The target was a cupin domain-containing protein from Hyphomicrobiales.

Target sequence: MRMRYSRIFADSDGGSRFVDVETELELGFAAPPAEPLYAAKLSPASEAFWMGAVPTWKGDVPHTAPRRMAFVTVLGEYQITATSGETRKFPPGSVLLIEDTTGAGHMTRNISAGDTIVLAVALASQAQAVKEKAAGG

Starting antibody Fv, numbered sequentially along each chain: VH: QVQLVQSGAEVKKPGASVKVSCKASGYTISDYIMHWVRQAPGQGLEWMGYINHPFRLIKYNEKFRGKATMTSDTSASTAYMELSSLRSDDTAVYYCARQTSKNKAMEYWGQGTTVTVSS VL: DIVMTQSPSTLSASVGDRVTITCKASQDIDIFLAWYQQKPGKAPKLLISDASNLESGVPSRFSGSGSGTEFTLTISSLQPDDFATYFCQQTEKTPFTFGQGTKLEIK

Predicted structure:
């Protein structure tokens, strides 16, 4: 069982790019005596909070992520444009790992007619992501 | 129907300058990244730089910093590249190319502008 | 600068042949590689982006594969229209360098 989601990161030229991430979920006992469930750790996390934007919110100016976060879209839809030129849309049920904490950043728009709400999860530092990239690349 | 139409061939003497134009149609120039690439006679392709219009960022290949100047007039839907202090080894075909909407590959190309520098 | 090395420099093949062109990067470029076709007197044409993404309007006989430092362009059944020079380009880090080109000649 696999989970796919988007990752945006600061590239080697001080810009931002998207990549697809695929995580394999492993079968295990999460809540015995219930049957085993498939799970995988996303990242160490410190807090979770709700973030929302009204339809007229102005996020289409370049900005970086203030910290590593995972966004789970609950209501509405937003889009992110990276300096690579790529735009991705994040409807309800989508996940974005946002990691461009340096460089030129990205632009964000609420593209729904109503409010967009995400569950935002603040993640630990880039250290684990750098280790994984170095080991795999 | 995206189209990039470049200015005509130029013959220049060493020390002169030249300004190549690239007129975009079929899309909004300020929404896309424009690259410049050159090809010397009988040789391969060489990336010169880009203008990232949405982010207002310009990136040069360091080899051409001080030689090439890239600008745009978005109201005229036209990108420009100026080459200064021309030398015989600046003789090449110069292309403008629009980046894809997803990655740094170059999707639409101008027809090329031949610049010949001879004494 | 990242050096891109193509092999072979020249390739002769017959219509219907399967053709493979190789591109090696001097350092890890992940998937950030494009392939172009150029015919004499014409601008390059984008075939493949991000190593394996076939561009719109490009015939399905073209395919790309690879990651890291080694990449291939494959033409599964060579057609007369495929006579051209082929270039790879890394798009991971500026300057976005090209390979030296592979000239494909039909026998």
């Amino acid at each position: 069982m696999r989970m796919r989601y988007s990752r945006i990161f600061a590239d080697s030229d001080g810009g931002s790019r998207f990549v697809d991430v695929e995580t394999e979920l492993e079968l295990g006992f999460a809540a015995p005596p219930a049957e085993p469930l498939y799970a995988a750790k996303l990242s160490p996390a410190s807090e979770a909070f709700w973030m929302g934007a009204v339809p007229t919110w102005k996020g289409d100016v370049p900005h970086t992520a203030p910290r590593r976060m995972a966004f789970v879209t609950v209501l509405g839809e937003y889009q992110i444009t990276a300096t690579s030129g790529e735009t991705r849309k994040f409807p309800p049920g989508s996940v974005l790992l946002i990691e461009d904490t340096t460089g030129a950043g990205h632009m964000t728009r609420n593209i729904s007619a109503g409010d967009t709400i995400v569950l935002a999860v603040a993640l630990a530092s880039q250290a684990q992501a750098v280790k994984e990239k170095a080991a795999g690349g | 129907q995206v189209q990039l139409v470049q200015s005509g061939a130029e013959v220049k003497k060493p020390g002169a300058s030249v300004k190549v134009s690239c007129k975009a149609s079929g899309y909004t120039i300020s929404d896309y990244i424009m690259h410049w690439v050159r090809q010397a006679p009988g040789q391969g392709l060489e990336w010169m730089g880009y203008i990232n219009h949405p982010f207002r960022l310009i990136k040069y290949n360091e080899k051409f910093r001080g030689k090439a100047t890239m600008t745009s007039d978005t109201s005229a839907s036209t990108a420009y590249m100026e080459l200064s202090s021309l030398r015989s080894d600046d003789t090449a075909v110069y292309y403008c190319a629009r980046q894809t909407s997803k990655n740094k590959a170059m999707e639409y190309w101008g027809q090329g502008t031949t610049v010949t520098v001879s004494s | 600068d990242i050096v891109m090395t193509q092999s072979p420099s020249t390739l002769s093949a017959s219509v219907g042949d399967r053709v493979t062109i190789t591109c090696k990067a001097s350092q890890d470029i992940d998937i950030f590689l494009a392939w172009y076709q150029q015919k004499p007197g014409k601008a390059p044409k984008l075939l493949i982006s991000d190593a394996s993404n076939l561009e719109s309007g490009v015939p399905s006989r073209f395919s790309g594969s690879g990651s890291g430092t080694e990449f291939t362009l494959t033409i599964s059944s060579l057609q007369p229209d495929d006579f051209a020079t082929y270039f790879c380009q890394q798009t991971e880090k500026t300057p976005f360098t090209f390979g030296q080109g592979t000239k494909l000649e039909i026998k």

All structures and binding outcomes were predicted computationally, and none was measured.

## Design 1

Heavy-chain K104F was classified as strongly affinity-enhancing in the prediction. In CDR-H3, the lysine had hydrogen-bonded to the backbone of target T83 and rested against S84. Phenylalanine gave up that bond but packed against both target R17 and S84, suggesting that a flat, uncharged ring suited the arginine better than another positive charge. Elsewhere, heavy-chain K59 gained a hydrogen bond to the target D13 backbone, and light-chain E92 lost its backbone bond to target S12. This variant became the working design.

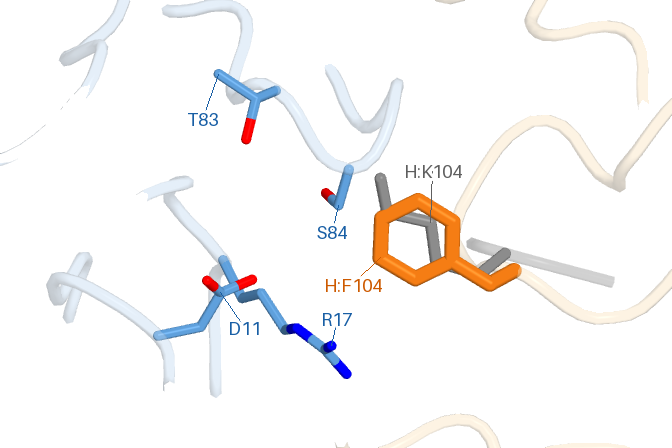
Heavy-chain K104F, with the old side chain in gray, the new one in orange and target D11, R17, T83 and S84 in blue. In every panel, a dashed line is a polar contact in that particular model; the text follows the consensus of the predictions, so the two can differ.

## Design 2

Light-chain E92Y was annotated as preserving predicted affinity. This CDR-L3 position lost its side-chain hydrogen bond to target S12, and neighboring light-chain K93 stopped packing there. The backbone bond to target R17 survived and may have been the more important contact. The mutation was not kept.

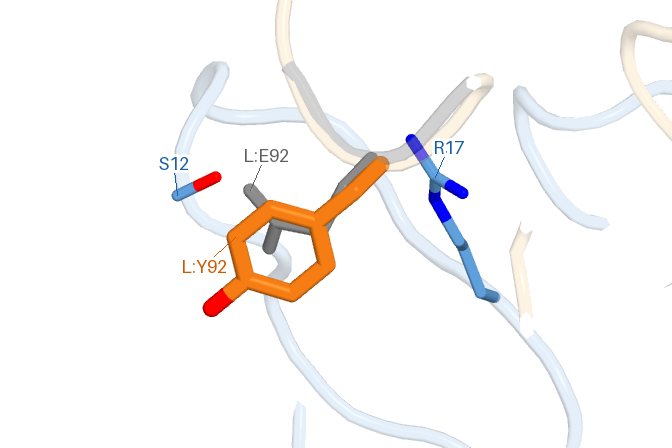
Light-chain E92Y beside target S12 and R17.

## Design 3

Heavy-chain I33D with light-chain T91Q and E92S produced far looser predicted binding than the working design. Heavy-chain I33 in CDR-H1 had grazed target T83, S84 and G85, while both light-chain residues had bonded to target R17 through their backbones. The variant could not be placed reliably on the target, so the cause remained unresolved. All three mutations were dropped.

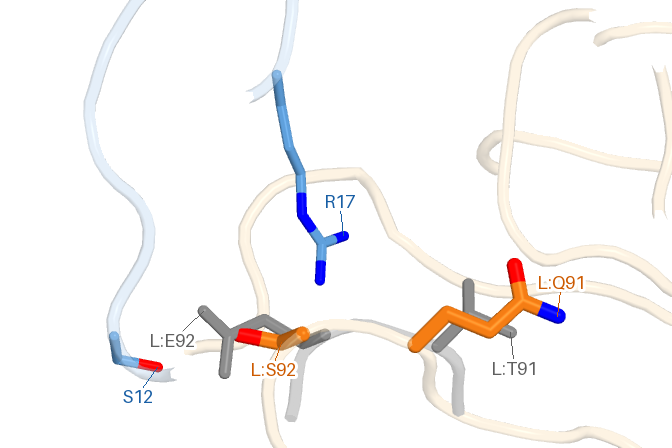
Light-chain E92S and T91Q with target S12 and R17.

## Design 4

Heavy-chain F55L and Q99Y with light-chain D30W sharply reduced modelled binding. Heavy-chain F55 in CDR-H2 had nestled against target P62, T81, A82, T83, H106 and M107, and heavy-chain Q99 in CDR-H3 had hydrogen-bonded to the target S84 backbone. Light-chain D30 in CDR-L1 had made no persistent contact. Disruption of either heavy-chain contact was plausible, but no dependable complex emerged, and the set was discarded.

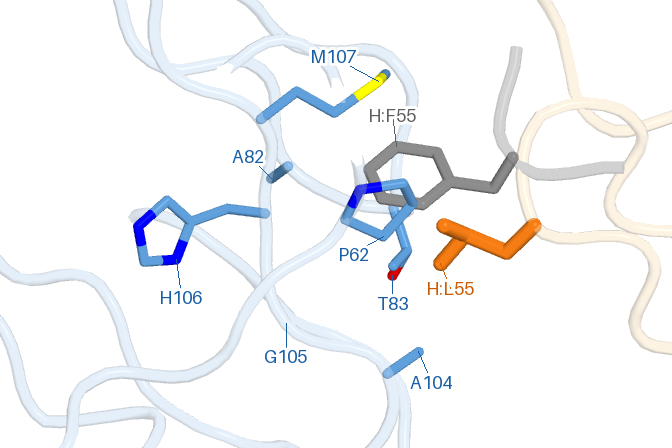
Heavy-chain F55L among target P62, A82, T83, H106 and M107.

## Design 5

Adding heavy-chain F55I alone was expected to make binding much weaker. Of the broad patch covered by phenylalanine, isoleucine retained only target T83. New packing of light-chain F32 against target F9 and V19 did not compensate. Hydrophobicity alone thus seemed insufficient without the ring's reach and shape, and phenylalanine stayed.

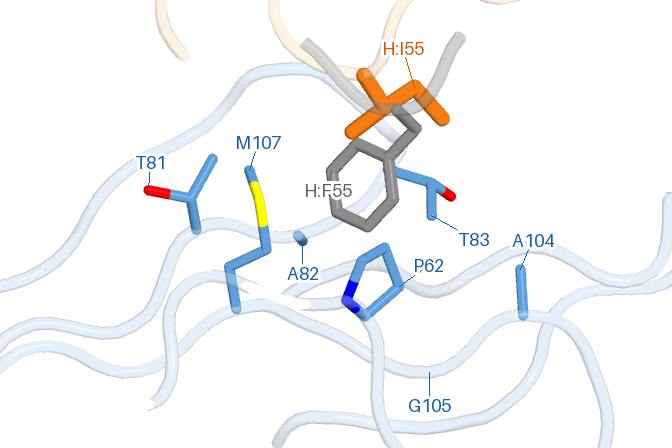
Heavy-chain F55I among target P62, T81, A82, T83 and M107.

## Design 6

With heavy-chain F55L and Q99N and light-chain F96Y, computed affinity was greatly diminished versus the working design. The heavy-chain mutations removed the ring at position 55 and shortened the amide side chain that had reached target S84. Light-chain F96 in CDR-L3 had only brushed target D13 and R17. The binding geometry was uncertain and the individual effects inseparable, and none of the mutations was retained.

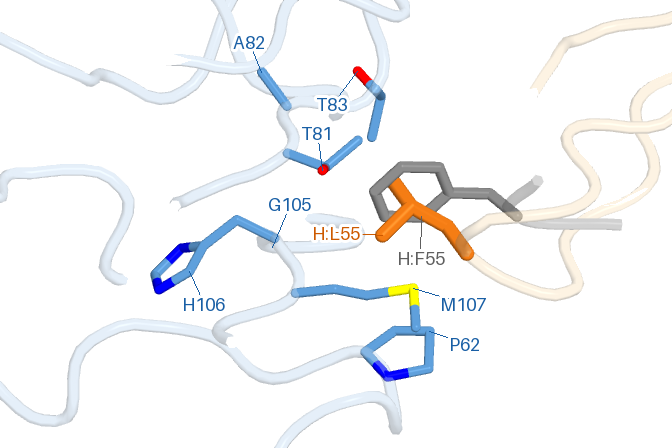
Heavy-chain F55L with target P62, T81, T83, H106 and M107.

## Design 7

Heavy-chain P54F was classified as affinity-reducing in the prediction. The CDR-H2 proline had only skimmed target M107, whereas phenylalanine lay against T81 and M107, and light-chain F32 gained contact with target F9. The added packing did not explain the loss; proline's rigidity may have helped shape the loop carrying heavy-chain F55. Proline was kept.

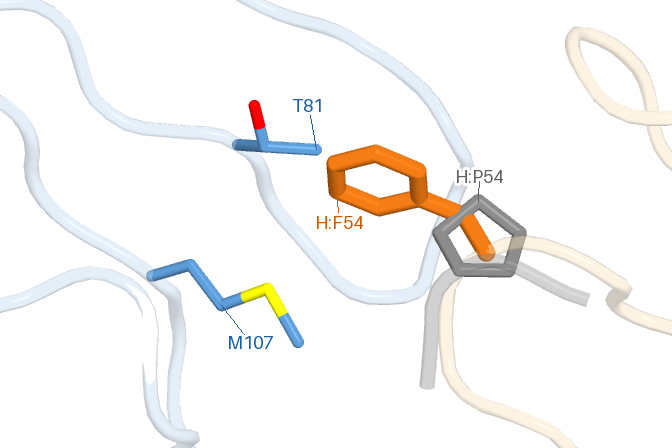
Heavy-chain P54F beside target T81 and M107.

## Design 8

The variant combining heavy-chain F104W with light-chain D30G and F32L was annotated as markedly lowering predicted affinity. Both phenylalanines had leaned against target R17. Tryptophan may have crowded that site, or leucine may have offered the arginine a poorer surface, but no trustworthy arrangement was obtained to test either idea. The working design stood.

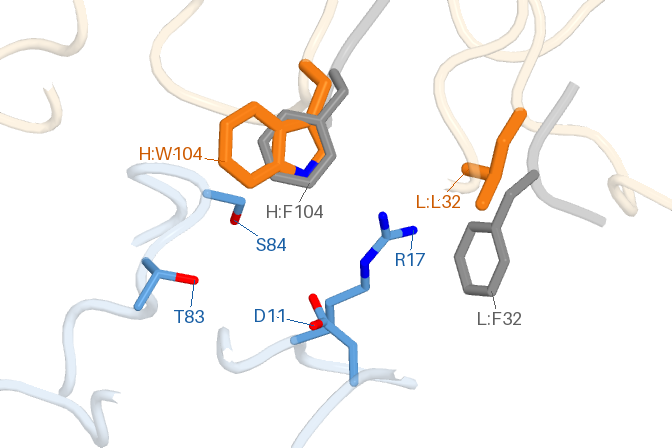
Heavy-chain F104W and light-chain F32L with target D11, R17, T83 and S84.

## Design 9

Heavy-chain F55K produced much looser modelled binding than the working design. A flexible, charged side chain was probably a poor substitute for the ring against target P62, M107 and their neighbors, although the new contacts could not be established. The mutation was rejected.

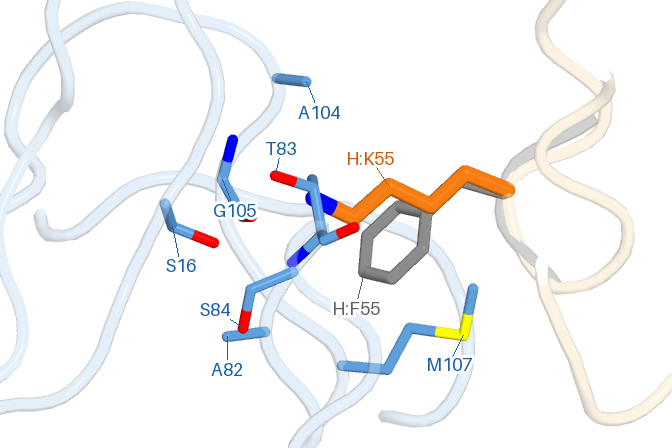
Heavy-chain F55K laid onto the earlier design's pose, near target A82, T83, A104, G105 and M107.

## Design 10

Heavy-chain N103L greatly reduced predicted binding. Asparagine and leucine at this CDR-H3 position each made only glancing contact with target S84, so the contacts offered no explanation. Asparagine may have supported the loop conformation next to heavy-chain F104, and it was retained.

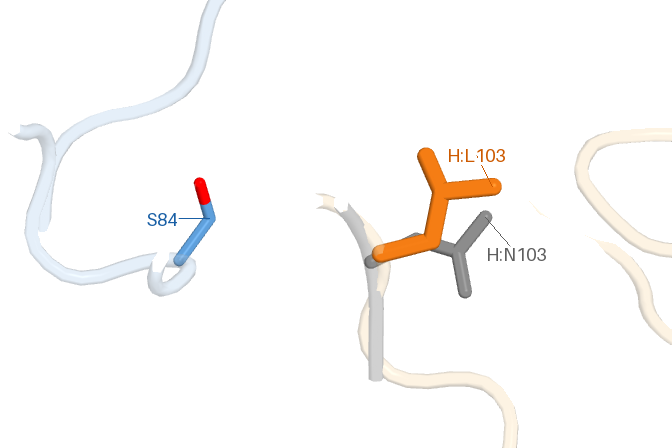
Heavy-chain N103L beside target S84.

## Design 11

Adding light-chain D30I, I31F and F32Y was expected to make binding tighter. Within CDR-L1, position 30 still lacked a stable contact, F31 came into light contact with target V19, and Y32 kept an aromatic ring against target R17. These small changes did not clearly account for the gain, and no single mutation could be credited. All three entered the working design.

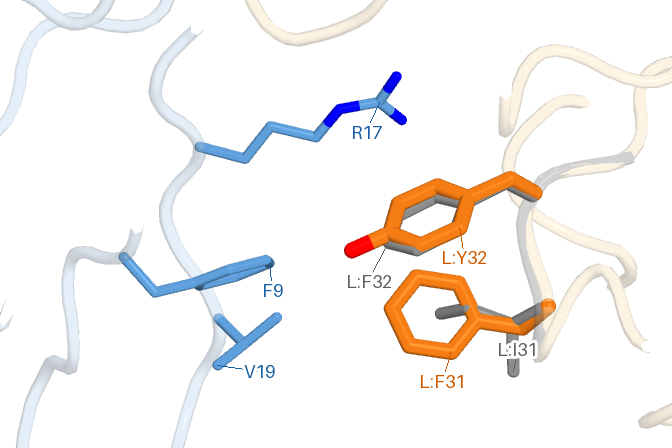
Light-chain F32Y and I31F with target F9, R17 and V19.

## Design 12

With heavy-chain I33V, P54N and F55H, computed affinity fell far below that of the working design. Positions 33 and 54 remained marginal to the interface. Histidine still met target P62, T81, T83 and M107 but lost A82 and H106. Its smaller, more polar ring may have fitted less well, though removing the proline could also have contributed. The set was dropped.

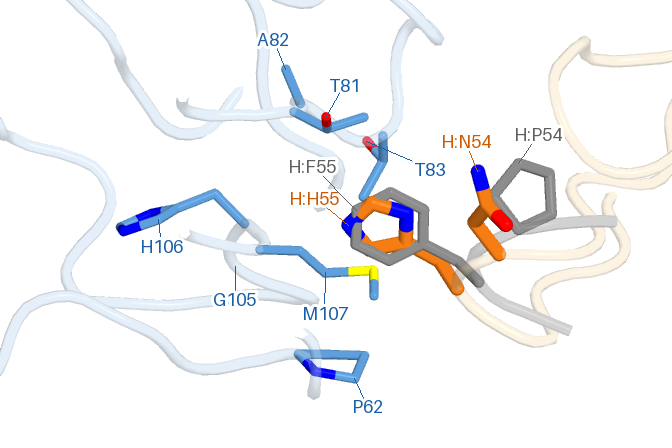
Heavy-chain F55H and P54N among target P62, T81, A82, T83, H106 and M107.

## Design 13

Light-chain T94H was classified as affinity-neutral in the prediction. In CDR-L3, histidine lost threonine's side-chain hydrogen bond to target D13 but preserved the backbone bond and packing, which apparently sufficed. The mutation was not adopted.

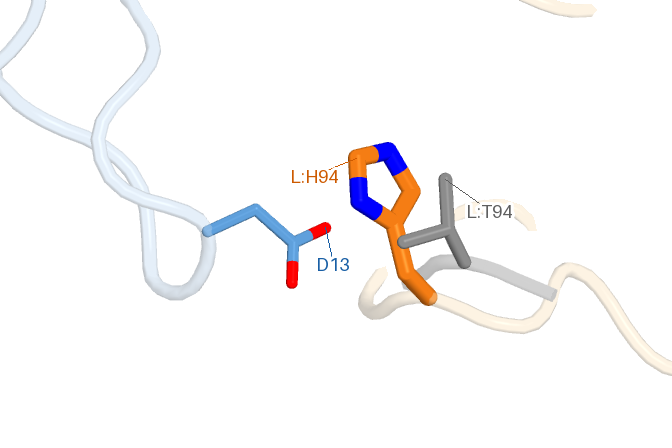
Light-chain T94H beside target D13.

## Design 14

Light-chain S52D was annotated as leaving predicted affinity about the same. The CDR-L2 serine had had no regular partner on the target. Aspartate formed a salt bridge with target K133, and light-chain F31 settled against target V19 and K133. The cost of stripping water from the charges may have offset these additions, and the mutation was not carried forward.

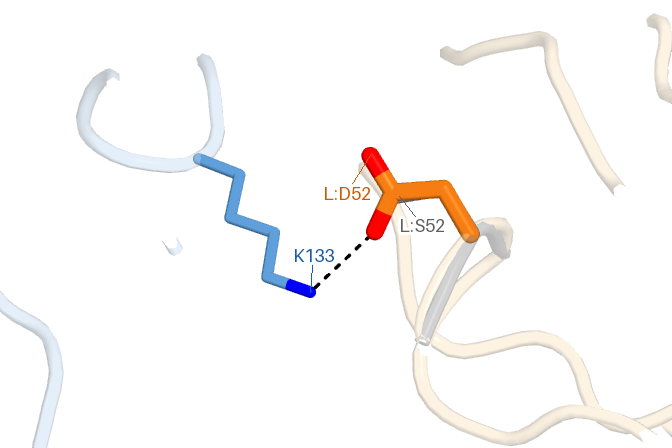
Light-chain S52D near target K133, with the old binder laid onto the new pose.

## Final design

The best design was design 11, carrying heavy-chain K104F and light-chain D30I, I31F and F32Y. It was predicted to bind far better than the starting Fv, and its interface was modelled with confidence.

Final sequence: VH: QVQLVQSGAEVKKPGASVKVSCKASGYTISDYIMHWVRQAPGQGLEWMGYINHPFRLIKYNEKFRGKATMTSDTSASTAYMELSSLRSDDTAVYYCARQTSKNFAMEYWGQGTTVTVSS VL: DIVMTQSPSTLSASVGDRVTITCKASQDIIFYLAWYQQKPGKAPKLLISDASNLESGVPSRFSGSGSGTEFTLTISSLQPDDFATYFCQQTEKTPFTFGQGTKLEIK

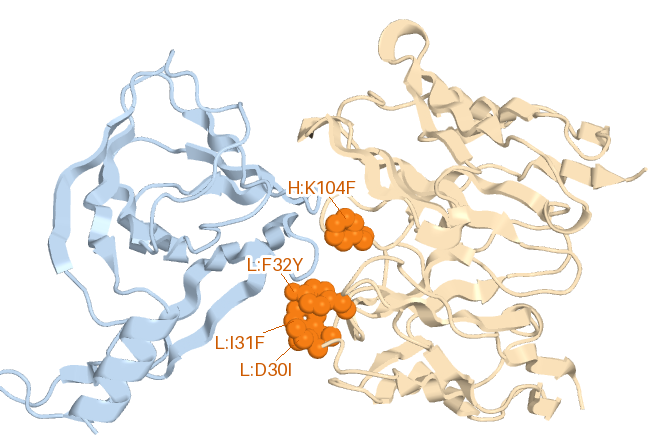
The final complex, with the target in pale blue, the binder in pale orange and side chains that differ from the start as orange spheres.

## What the predictions favored

The predictions favored phenylalanine at heavy-chain 55, covering the target patch around P62, T83 and M107. They also favored aromatic rings against target R17: phenylalanine at heavy-chain 104 and, within the retained CDR-L1 set, tyrosine at light-chain 32. Polar heavy-chain N52, K59 and Q99 bonded to the target backbone at T83, D13 and S84, respectively, and heavy-chain K102 rested against target E86. Light-chain 91, 92 and 94 engaged target R17 or D13 through their own backbones, which may explain why the latter two tolerated new side chains.

The predictions argued against replacing heavy-chain F55 with aliphatic or charged residues, leaving lysine at heavy-chain 104, or putting bulky hydrophobic residues at heavy-chain P54 and N103, despite their slight contact with the target. Extra packing or a new salt bridge did not by itself ensure better predicted binding.